Biochemist: The target is an HeH/LEM domain-containing protein from Bacillales: MPFNVVLAKNAKVNGKRYKSGQTAENVSDELFEELEERGLVTSHEAVENNDDKLPDYKKITADQIKEQLAKLEIDFEGVADKKDLYALLEEALKKEGE

The starting antibody Fv is: VH: QVQLQQPGAELVKPGASVKLSCKASGYTFTKHLMHWVKQRPGRGLEWIGRIDPKNGKTKYNEKFKSKATLTVDKPSSTAYMQLSSLTSEDSAVYYCARMEGFSITGGNYWGQGTTLTVSS VL: QAVVTQESALTTSPGETVTLTCRSSTGAVTLLEAVNWVQEKPDHLFTGLIGGTDRRYPGVPARFSGSLIGDKAALTITGAQTEDEAIYFCALRDGYPWVFGGGTKLTVL

Modelled complex:
Amino acid sequence: MPFNVVLAKNAKVNGKRYKSGQTAENVSDELFEELEERGLVTSHEAVENNDDKLPDYKKITADQIKEQLAKLEIDFEGVADKKDLYALLEEALKKEGE
Amino acid sequence: QVQLQQPGAELVKPGASVKLSCKASGYTFTKHLMHWVKQRPGRGLEWIGRIDPKNGKTKYNEKFKSKATLTVDKPSSTAYMQLSSLTSEDSAVYYCARMEGFSITGGNYWGQGTTLTVSS
Amino acid sequence: QAVVTQESALTTSPGETVTLTCRSSTGAVTLLEAVNWVQEKPDHLFTGLIGGTDRRYPGVPARFSGSLIGDKAALTITGAQTEDEAIYFCALRDGYPWVFGGGTKLTVL
Repeated sequence: MPFNVVLAKNAKVNGKRYKSGQTAENVSDELFEELEERGLVTSHEAVENNDDKLPDYKKITADQIKEQLAKLEIDFEGVADKKDLYALLEEALKKEGE
Repeated sequence: QVQLQQPGAELVKPGASVKLSCKASGYTFTKHLMHWVKQRPGRGLEWIGRIDPKNGKTKYNEKFKSKATLTVDKPSSTAYMQLSSLTSEDSAVYYCARMEGFSITGGNYWGQGTTLTVSS
Repeated sequence: QAVVTQESALTTSPGETVTLTCRSSTGAVTLLEAVNWVQEKPDHLFTGLIGGTDRRYPGVPARFSGSLIGDKAALTITGAQTEDEAIYFCALRDGYPWVFGGGTKLTVL
């Protein structure tokens, strides 16, 4: 999840020079942690990024979700609503990536 | 820049074990899963498993559960794969790779591979 | 476990559009398989091209695109370059494991 980062000191971020108090936009997680370790971050705000999410549930079917849950060996008996199936899959993949 | 450094070659005898290393740099080691892949000539690529460096949790391809053991050393940002009871079937190039499922913001990076030769 | 099938070889020319495909033995390839495409060049140089079925990794040239075509995943190279001569693997999720295709050797003449 990228961040907008207000810099504590003059710094070069993603090849661009910034002065103290200026904001560097769309700083990657990796670069943000480096900047924090170096004491270069005054404040930060997370930038929402939809690339980290499952496909939009409108673009997939309940049967496709059920197939994935079955492959992950997750019980979905009694779960009929597609939104509930999607939420179950999202939680399962979140735990796997954590 | 992200780099995954692997030794170029290992020569071992049948029946022995070997521990292959993958040193990560250029990113926060504990933020990304580390995957291991086997390549034999004419046989394509086989996913061996992955490890979460944050907590040491693993998932394995069933084919490799009794062959491979994945570990990490957080202080050195190094992933390891131990292969046991080596046979000629284990002779291959082995890659570590940082792979993502649906996300692309972390990127997709591969080591240059370690060529393992199991020979009497 | 799924068997993932790709064309064994394809030939194209500089400037041409070529499409590589990736099919699964277990059924249609969907967005939920999170298809990845990787390029292998000599010596064992792997570069990720496409993740999440249709999204380019940072720094990947715009001529590479991923899609679903019918029941298959596809990698399309629009305006192939001589440096695109390589082996291309698709990988997809089959539950927990990743399964790789056999790879397509692309020749650019």

Structural biologist: Every structure and binding outcome here is predicted by computation, not measured.

Biochemist: Numbering each chain sequentially, with H: for heavy, L: for light and no prefix for the target, what do H:D52E and H:N55R do?

Structural biologist: Predicted binding is essentially unchanged, so neither is kept. In CDR-H2, H:Asp52 packs against Glu98 and H:Asn55 hydrogen-bonds to its backbone. The longer glutamate only grazes Gly97, and the arginine finds no lasting partner. The binder shifts, and new salt bridges to Glu96 and Lys71 may offset the losses.

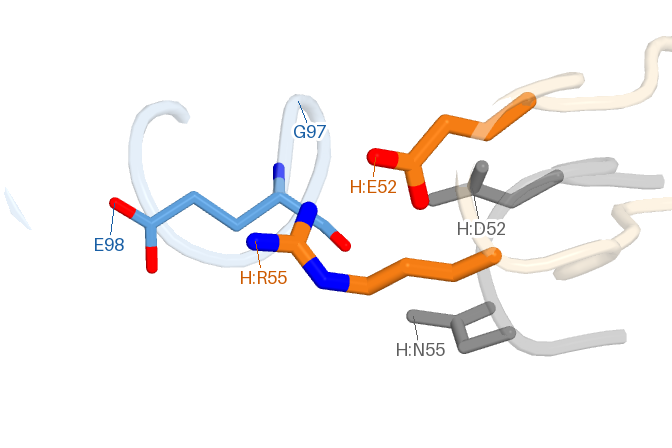
H:D52E and H:N55R near Gly97 and Glu98, with old side chains gray, new ones orange and target residues blue. In every panel, a dashed line is a polar contact in that particular model; the description keeps to bonds found in a majority of the models.

Biochemist: What about L:T30N with L:R55K?

Structural biologist: This candidate ranks higher and becomes the working design. In CDR-L1, L:Asn30 rests on Gln64 as the threonine did. In CDR-L2, the lysine gives up the arginine's salt bridge and only brushes Asp51. Elsewhere, L:Arg93 loses its bridge to Glu96, while H:Arg50 pairs with Glu96 and Glu98. That rearrangement may explain more than the mutated residues' own contacts do.

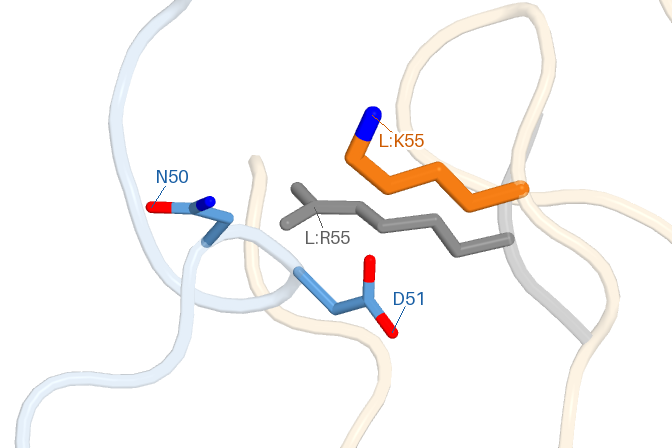
L:R55K beside Asn50 and Asp51.

Biochemist: And H:Y27F with L:Y96N?

Structural biologist: They are expected to reduce affinity sharply. H:Tyr27 only skims Glu30, and phenylalanine loses even that. In CDR-L3, L:Tyr96 lies against Leu72 and Glu96; asparagine hydrogen-bonds to Glu96 but abandons the leucine. The pose moves and the H:Arg50 bridge to Glu98 breaks. A small amide probably substitutes poorly for a broad ring, though the mutations aren't separated.

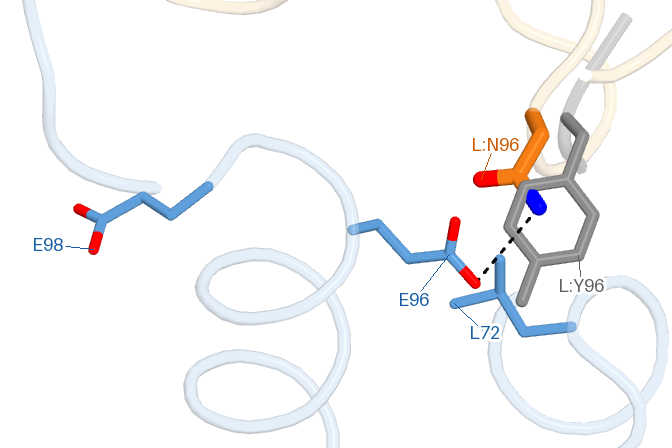
L:Y96N with Leu72, Glu96 and Glu98.

Biochemist: How do L:E33L and L:P97L fare?

Structural biologist: Predicted binding is improved, and both join the working design. L:Glu33 lightly touches Gln68 and Lys71, the leucine only Gln68, and L:97 has no consistent contact either way. However, L:Asp94 and the L:Gly95 backbone gain hydrogen bonds to Gln68. The mutations may help CDR-L3 settle against that helix, despite lost heavy-chain contacts with Glu98 and Leu93.

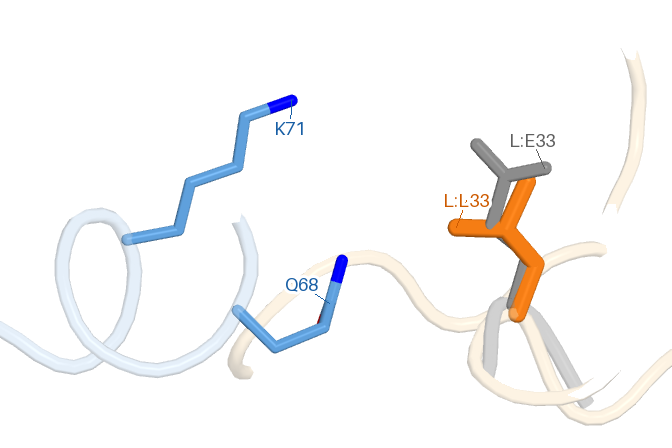
L:E33L near Gln68 and Lys71.

Biochemist: What happens with H:T105I and L:L32T?

Structural biologist: The calculation strongly disfavors them and cannot place the binder reliably. H:Thr105 has no stable contact in the working design, but L:Leu32 nestles among Pro55, Ile60, Gln64, Ile65, Gln68 and Leu89. A shorter, more polar threonine would plausibly underfill this largely hydrophobic pocket, making it the likelier cause.

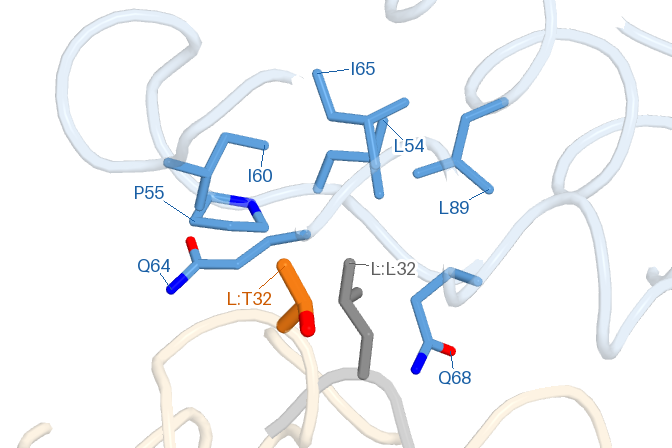
L:L32T among Leu54, Pro55, Ile60, Gln64, Ile65, Gln68 and Leu89.

Biochemist: And H:L33Y together with L:D94Q?

Structural biologist: That pair ranks far lower. In CDR-H1, H:Leu33 sits against Gly97, whereas the bulkier tyrosine just reaches Asp51 in a shifted pose. L:Asp94 hydrogen-bonds to Gln68 and forms a salt bridge with Lys71; neutral glutamine merely leans on the lysine. Either the added bulk or the missing charge could be responsible.

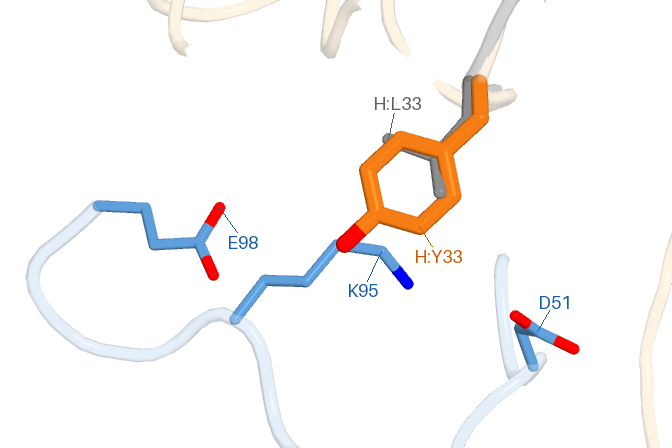
H:L33Y with Asp51, Lys95 and Glu98, the old binder overlaid on the new pose.

Biochemist: What do H:S103Y and H:I104Y do in CDR-H3?

Structural biologist: Predicted affinity stays about level, and the working design stands. H:Ser103 grazes Asp51 and Asp52, and H:Ile104 grazes Asp51. The tyrosines extend to Lys53 and Asn49, respectively, but just as faintly. Although the binder repositions and gains contacts with Glu98, the rings seem to find little to grip on this polar stretch.

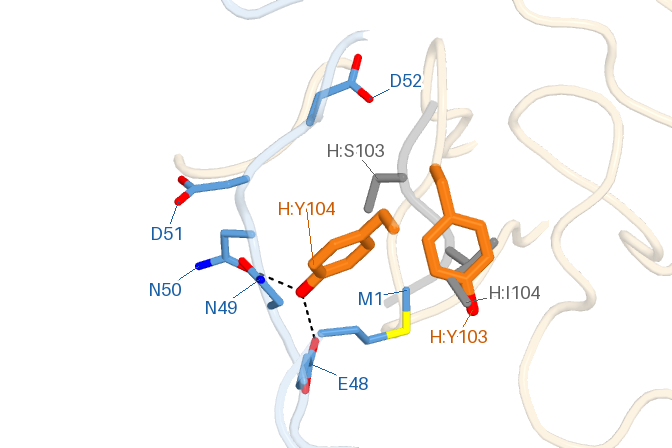
H:S103Y and H:I104Y near target residues Glu48 to Asp52, the old binder overlaid on the new pose.

Biochemist: How about H:F102P and L:L33R?

Structural biologist: Predicted binding is greatly reduced, with no trustworthy pose. H:Phe102 covers the hydrophobic Leu54 and Pro55; proline would remove the ring and constrain the CDR-H3 backbone. L:Leu33 only brushes Gln68, but arginine there would bring positive charge near Lys71. Both are plausible liabilities.

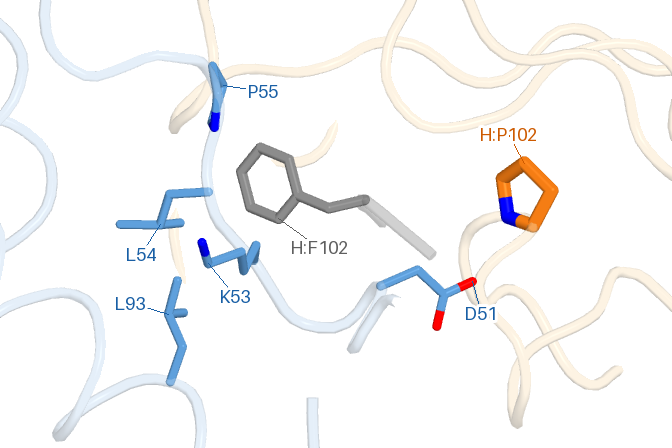
H:F102P near Leu54, Pro55 and Leu93, the variant overlaid on the earlier pose.

Biochemist: And H:S103T with H:I104H?

Structural biologist: This candidate ranks about the same and is not adopted. Threonine packs against Asp52, which serine only skims, while histidine loses isoleucine's faint touch on Asp51. The pose shifts, and H:Arg50 and L:Tyr96 again pick up Glu98 with no net benefit.

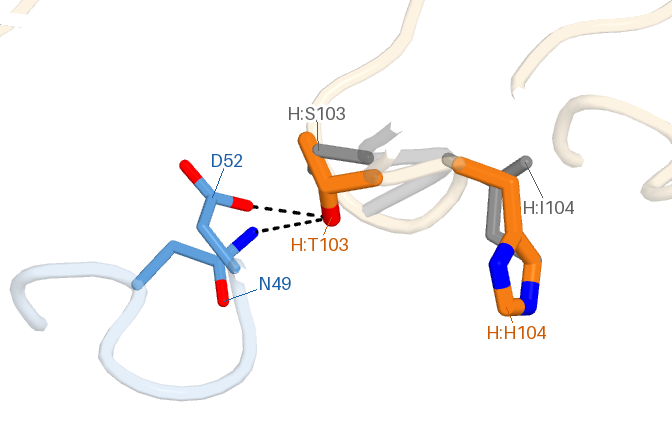
H:S103T and H:I104H near Asn49 and Asp52, the old binder overlaid on the new pose.

Biochemist: What comes of H:E100P with H:S103N?

Structural biologist: They are expected to enhance affinity, and both enter the working design. H:Glu100 has no lasting contact, while proline lightly touches Glu98. H:Asn103 packs on Asp52 more fully than serine, and its backbone hydrogen-bonds to Glu98, as does that of H:Gly101. H:Arg50 moves its backbone hydrogen bond from Glu96 to Lys95. Proline may stiffen the loop while removing a negative charge near the acidic tail, but neither mutation can take sole credit.

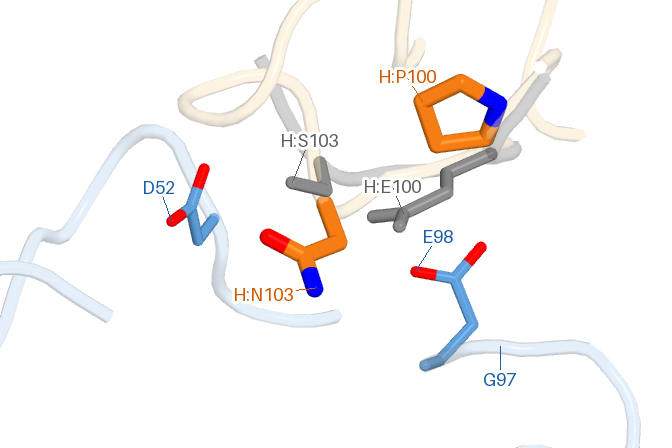
H:S103N and H:E100P with Asp52, Gly97 and Glu98, the old binder overlaid on the new pose.

Biochemist: What about H:I104Y alongside L:L32F?

Structural biologist: The candidate ranks much lower and has no dependable pose. H:Ile104 now packs against Asp51, its backbone bonding to Asp52, so tyrosine may cost more than it did earlier. Phenylalanine keeps L:32 hydrophobic, but its rigid ring may not fit the pocket that leucine fills.

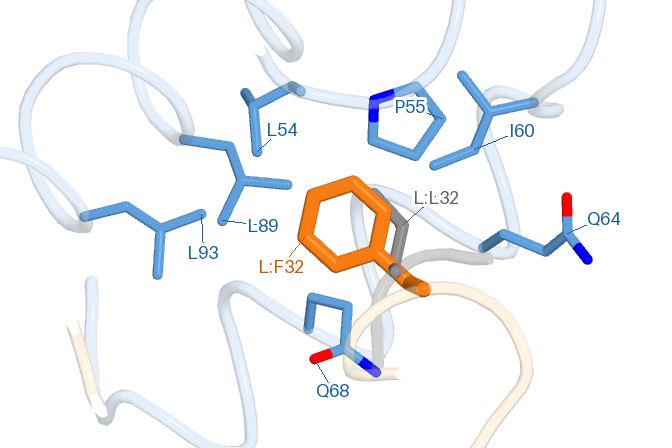
L:L32F among Leu54, Pro55, Ile60, Gln64, Gln68, Leu89 and Leu93.

Biochemist: And L:R93M with L:D94E?

Structural biologist: These are heavily disfavored by the calculation. L:Arg93 now forms a salt bridge with Glu98, which uncharged methionine cannot; it only grazes Gln68 and Leu93. Glutamate at L:94 keeps the Lys71 bridge and avoids aspartate's close approach to the like-charged Glu67, but loses the Gln68 hydrogen bond. Both the arginine's charge and the aspartate's length may matter.

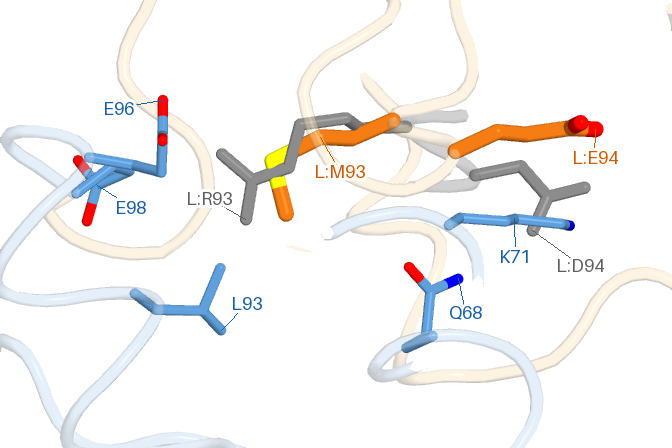
L:D94E and L:R93M with Gln68, Lys71, Leu93, Glu96 and Glu98.

Biochemist: What if L:R93M comes with L:K55H?

Structural biologist: Predicted affinity falls steeply. Histidine loses the lysine's packing on Asp51, and methionine again forfeits the Glu98 bridge. The binder shifts, and the hydrogen bonds from H:Arg50 to Lys95 and H:Gly101 to Glu98 disappear. The shared mutation suggests that L:Arg93 helps hold the tail, though it never changes alone.

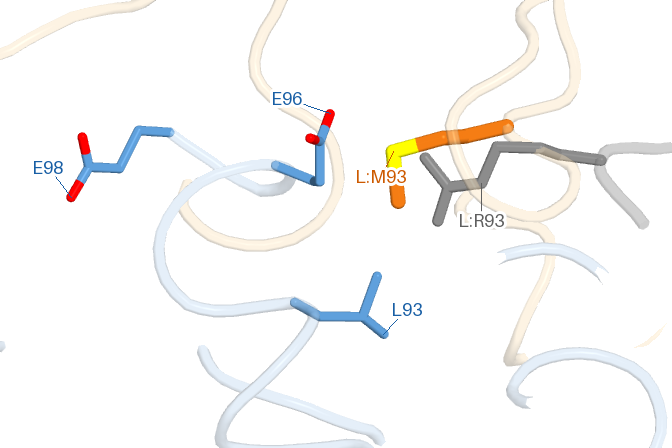
L:R93M near Leu93, Glu96 and Glu98.

Biochemist: How do H:F102L and H:I104F turn out?

Structural biologist: They rank far below the working design. As the pose changes, leucine leaves the phenylalanine's place on Leu54, Pro55 and Glu98 for Asp52, Lys53, Leu93 and Lys94. H:Phe104 retains neither of isoleucine's partners, Asp51 and Asp52. The loop's backbone bonds to Glu98 vanish, suggesting that hydrophobicity alone cannot keep it in register.

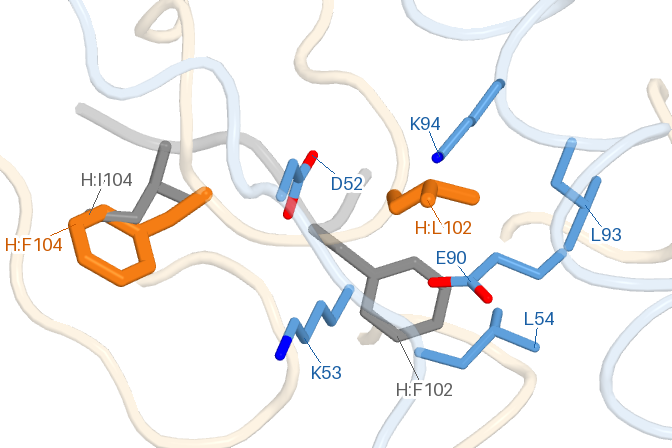
H:F102L and H:I104F with Asp52, Lys53, Leu54, Glu90, Leu93 and Lys94, the old binder overlaid on the new pose.

Biochemist: And H:T105N with L:L32Y?

Structural biologist: A large reduction in affinity is expected. H:Thr105 now hydrogen-bonds to Asn49 and Asp52, while asparagine holds neither. Tyrosine loses leucine's pocket contacts altogether, and the binder shifts. With smaller and larger replacements of L:Leu32 all faring poorly, the pocket appears selective for shape, although each came with another mutation.

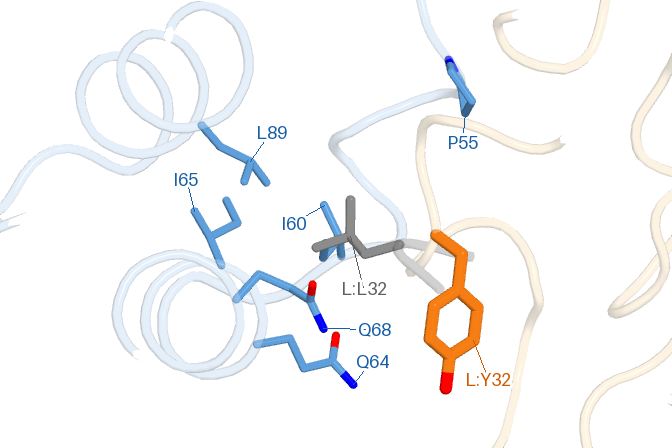
L:L32Y with Pro55, Ile60, Gln64, Ile65, Gln68 and Leu89.

Biochemist: Which design is best overall?

Structural biologist: The one carrying H:E100P, H:S103N, L:T30N, L:E33L, L:R55K and L:P97L. It ranks far above the start, with a confidently predicted interface: VH: QVQLQQPGAELVKPGASVKLSCKASGYTFTKHLMHWVKQRPGRGLEWIGRIDPKNGKTKYNEKFKSKATLTVDKPSSTAYMQLSSLTSEDSAVYYCARMPGFNITGGNYWGQGTTLTVSS VL: QAVVTQESALTTSPGETVTLTCRSSTGAVNLLLAVNWVQEKPDHLFTGLIGGTDKRYPGVPARFSGSLIGDKAALTITGAQTEDEAIYFCALRDGYLWVFGGGTKLTVL

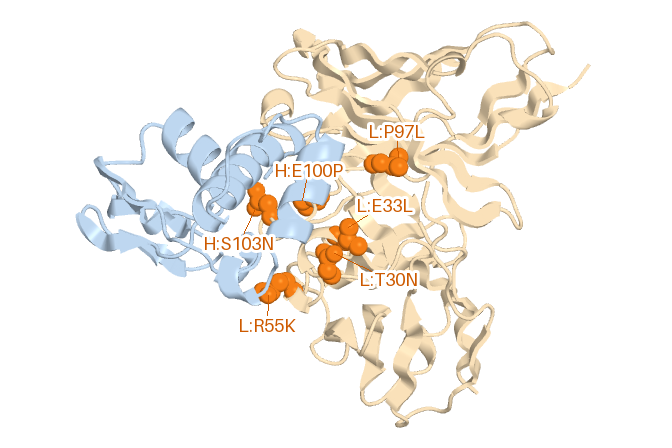
The final complex, with the target pale blue, the binder pale orange and side chains that differ from the start as orange spheres.

Biochemist: So what does this target want from a binder?

Structural biologist: The predictions favor a closely fitted hydrophobic center: leucine at L:32 in the pocket lined by Pro55, Ile60, Ile65 and Leu89, with L:Leu31 alongside and phenylalanine at H:102 over Leu54 and Pro55.

Around the acidic tail, they favor arginines at H:50 for Glu96 and L:93 for Glu98, with H:Leu33 and L:Tyr96 providing packing. Aspartate at L:94 serves both Gln68 and Lys71. CDR-H3 does best with H:Pro100 and H:Asn103 together, its backbone bonding to Glu98 and Asp52, H:Ile104 against Asp51 and H:Thr105 bonding to Asn49 and Asp52. H:Arg98 and H:Lys31 add salt bridges to Glu30 and Glu33.

Although every mutation comes paired, the predictions argue against resizing L:Leu32, removing the rings at H:102 or L:96, or neutralizing L:Arg93 or L:Asp94. Extra aromatic bulk at H:103 or H:104 brings no predicted gain.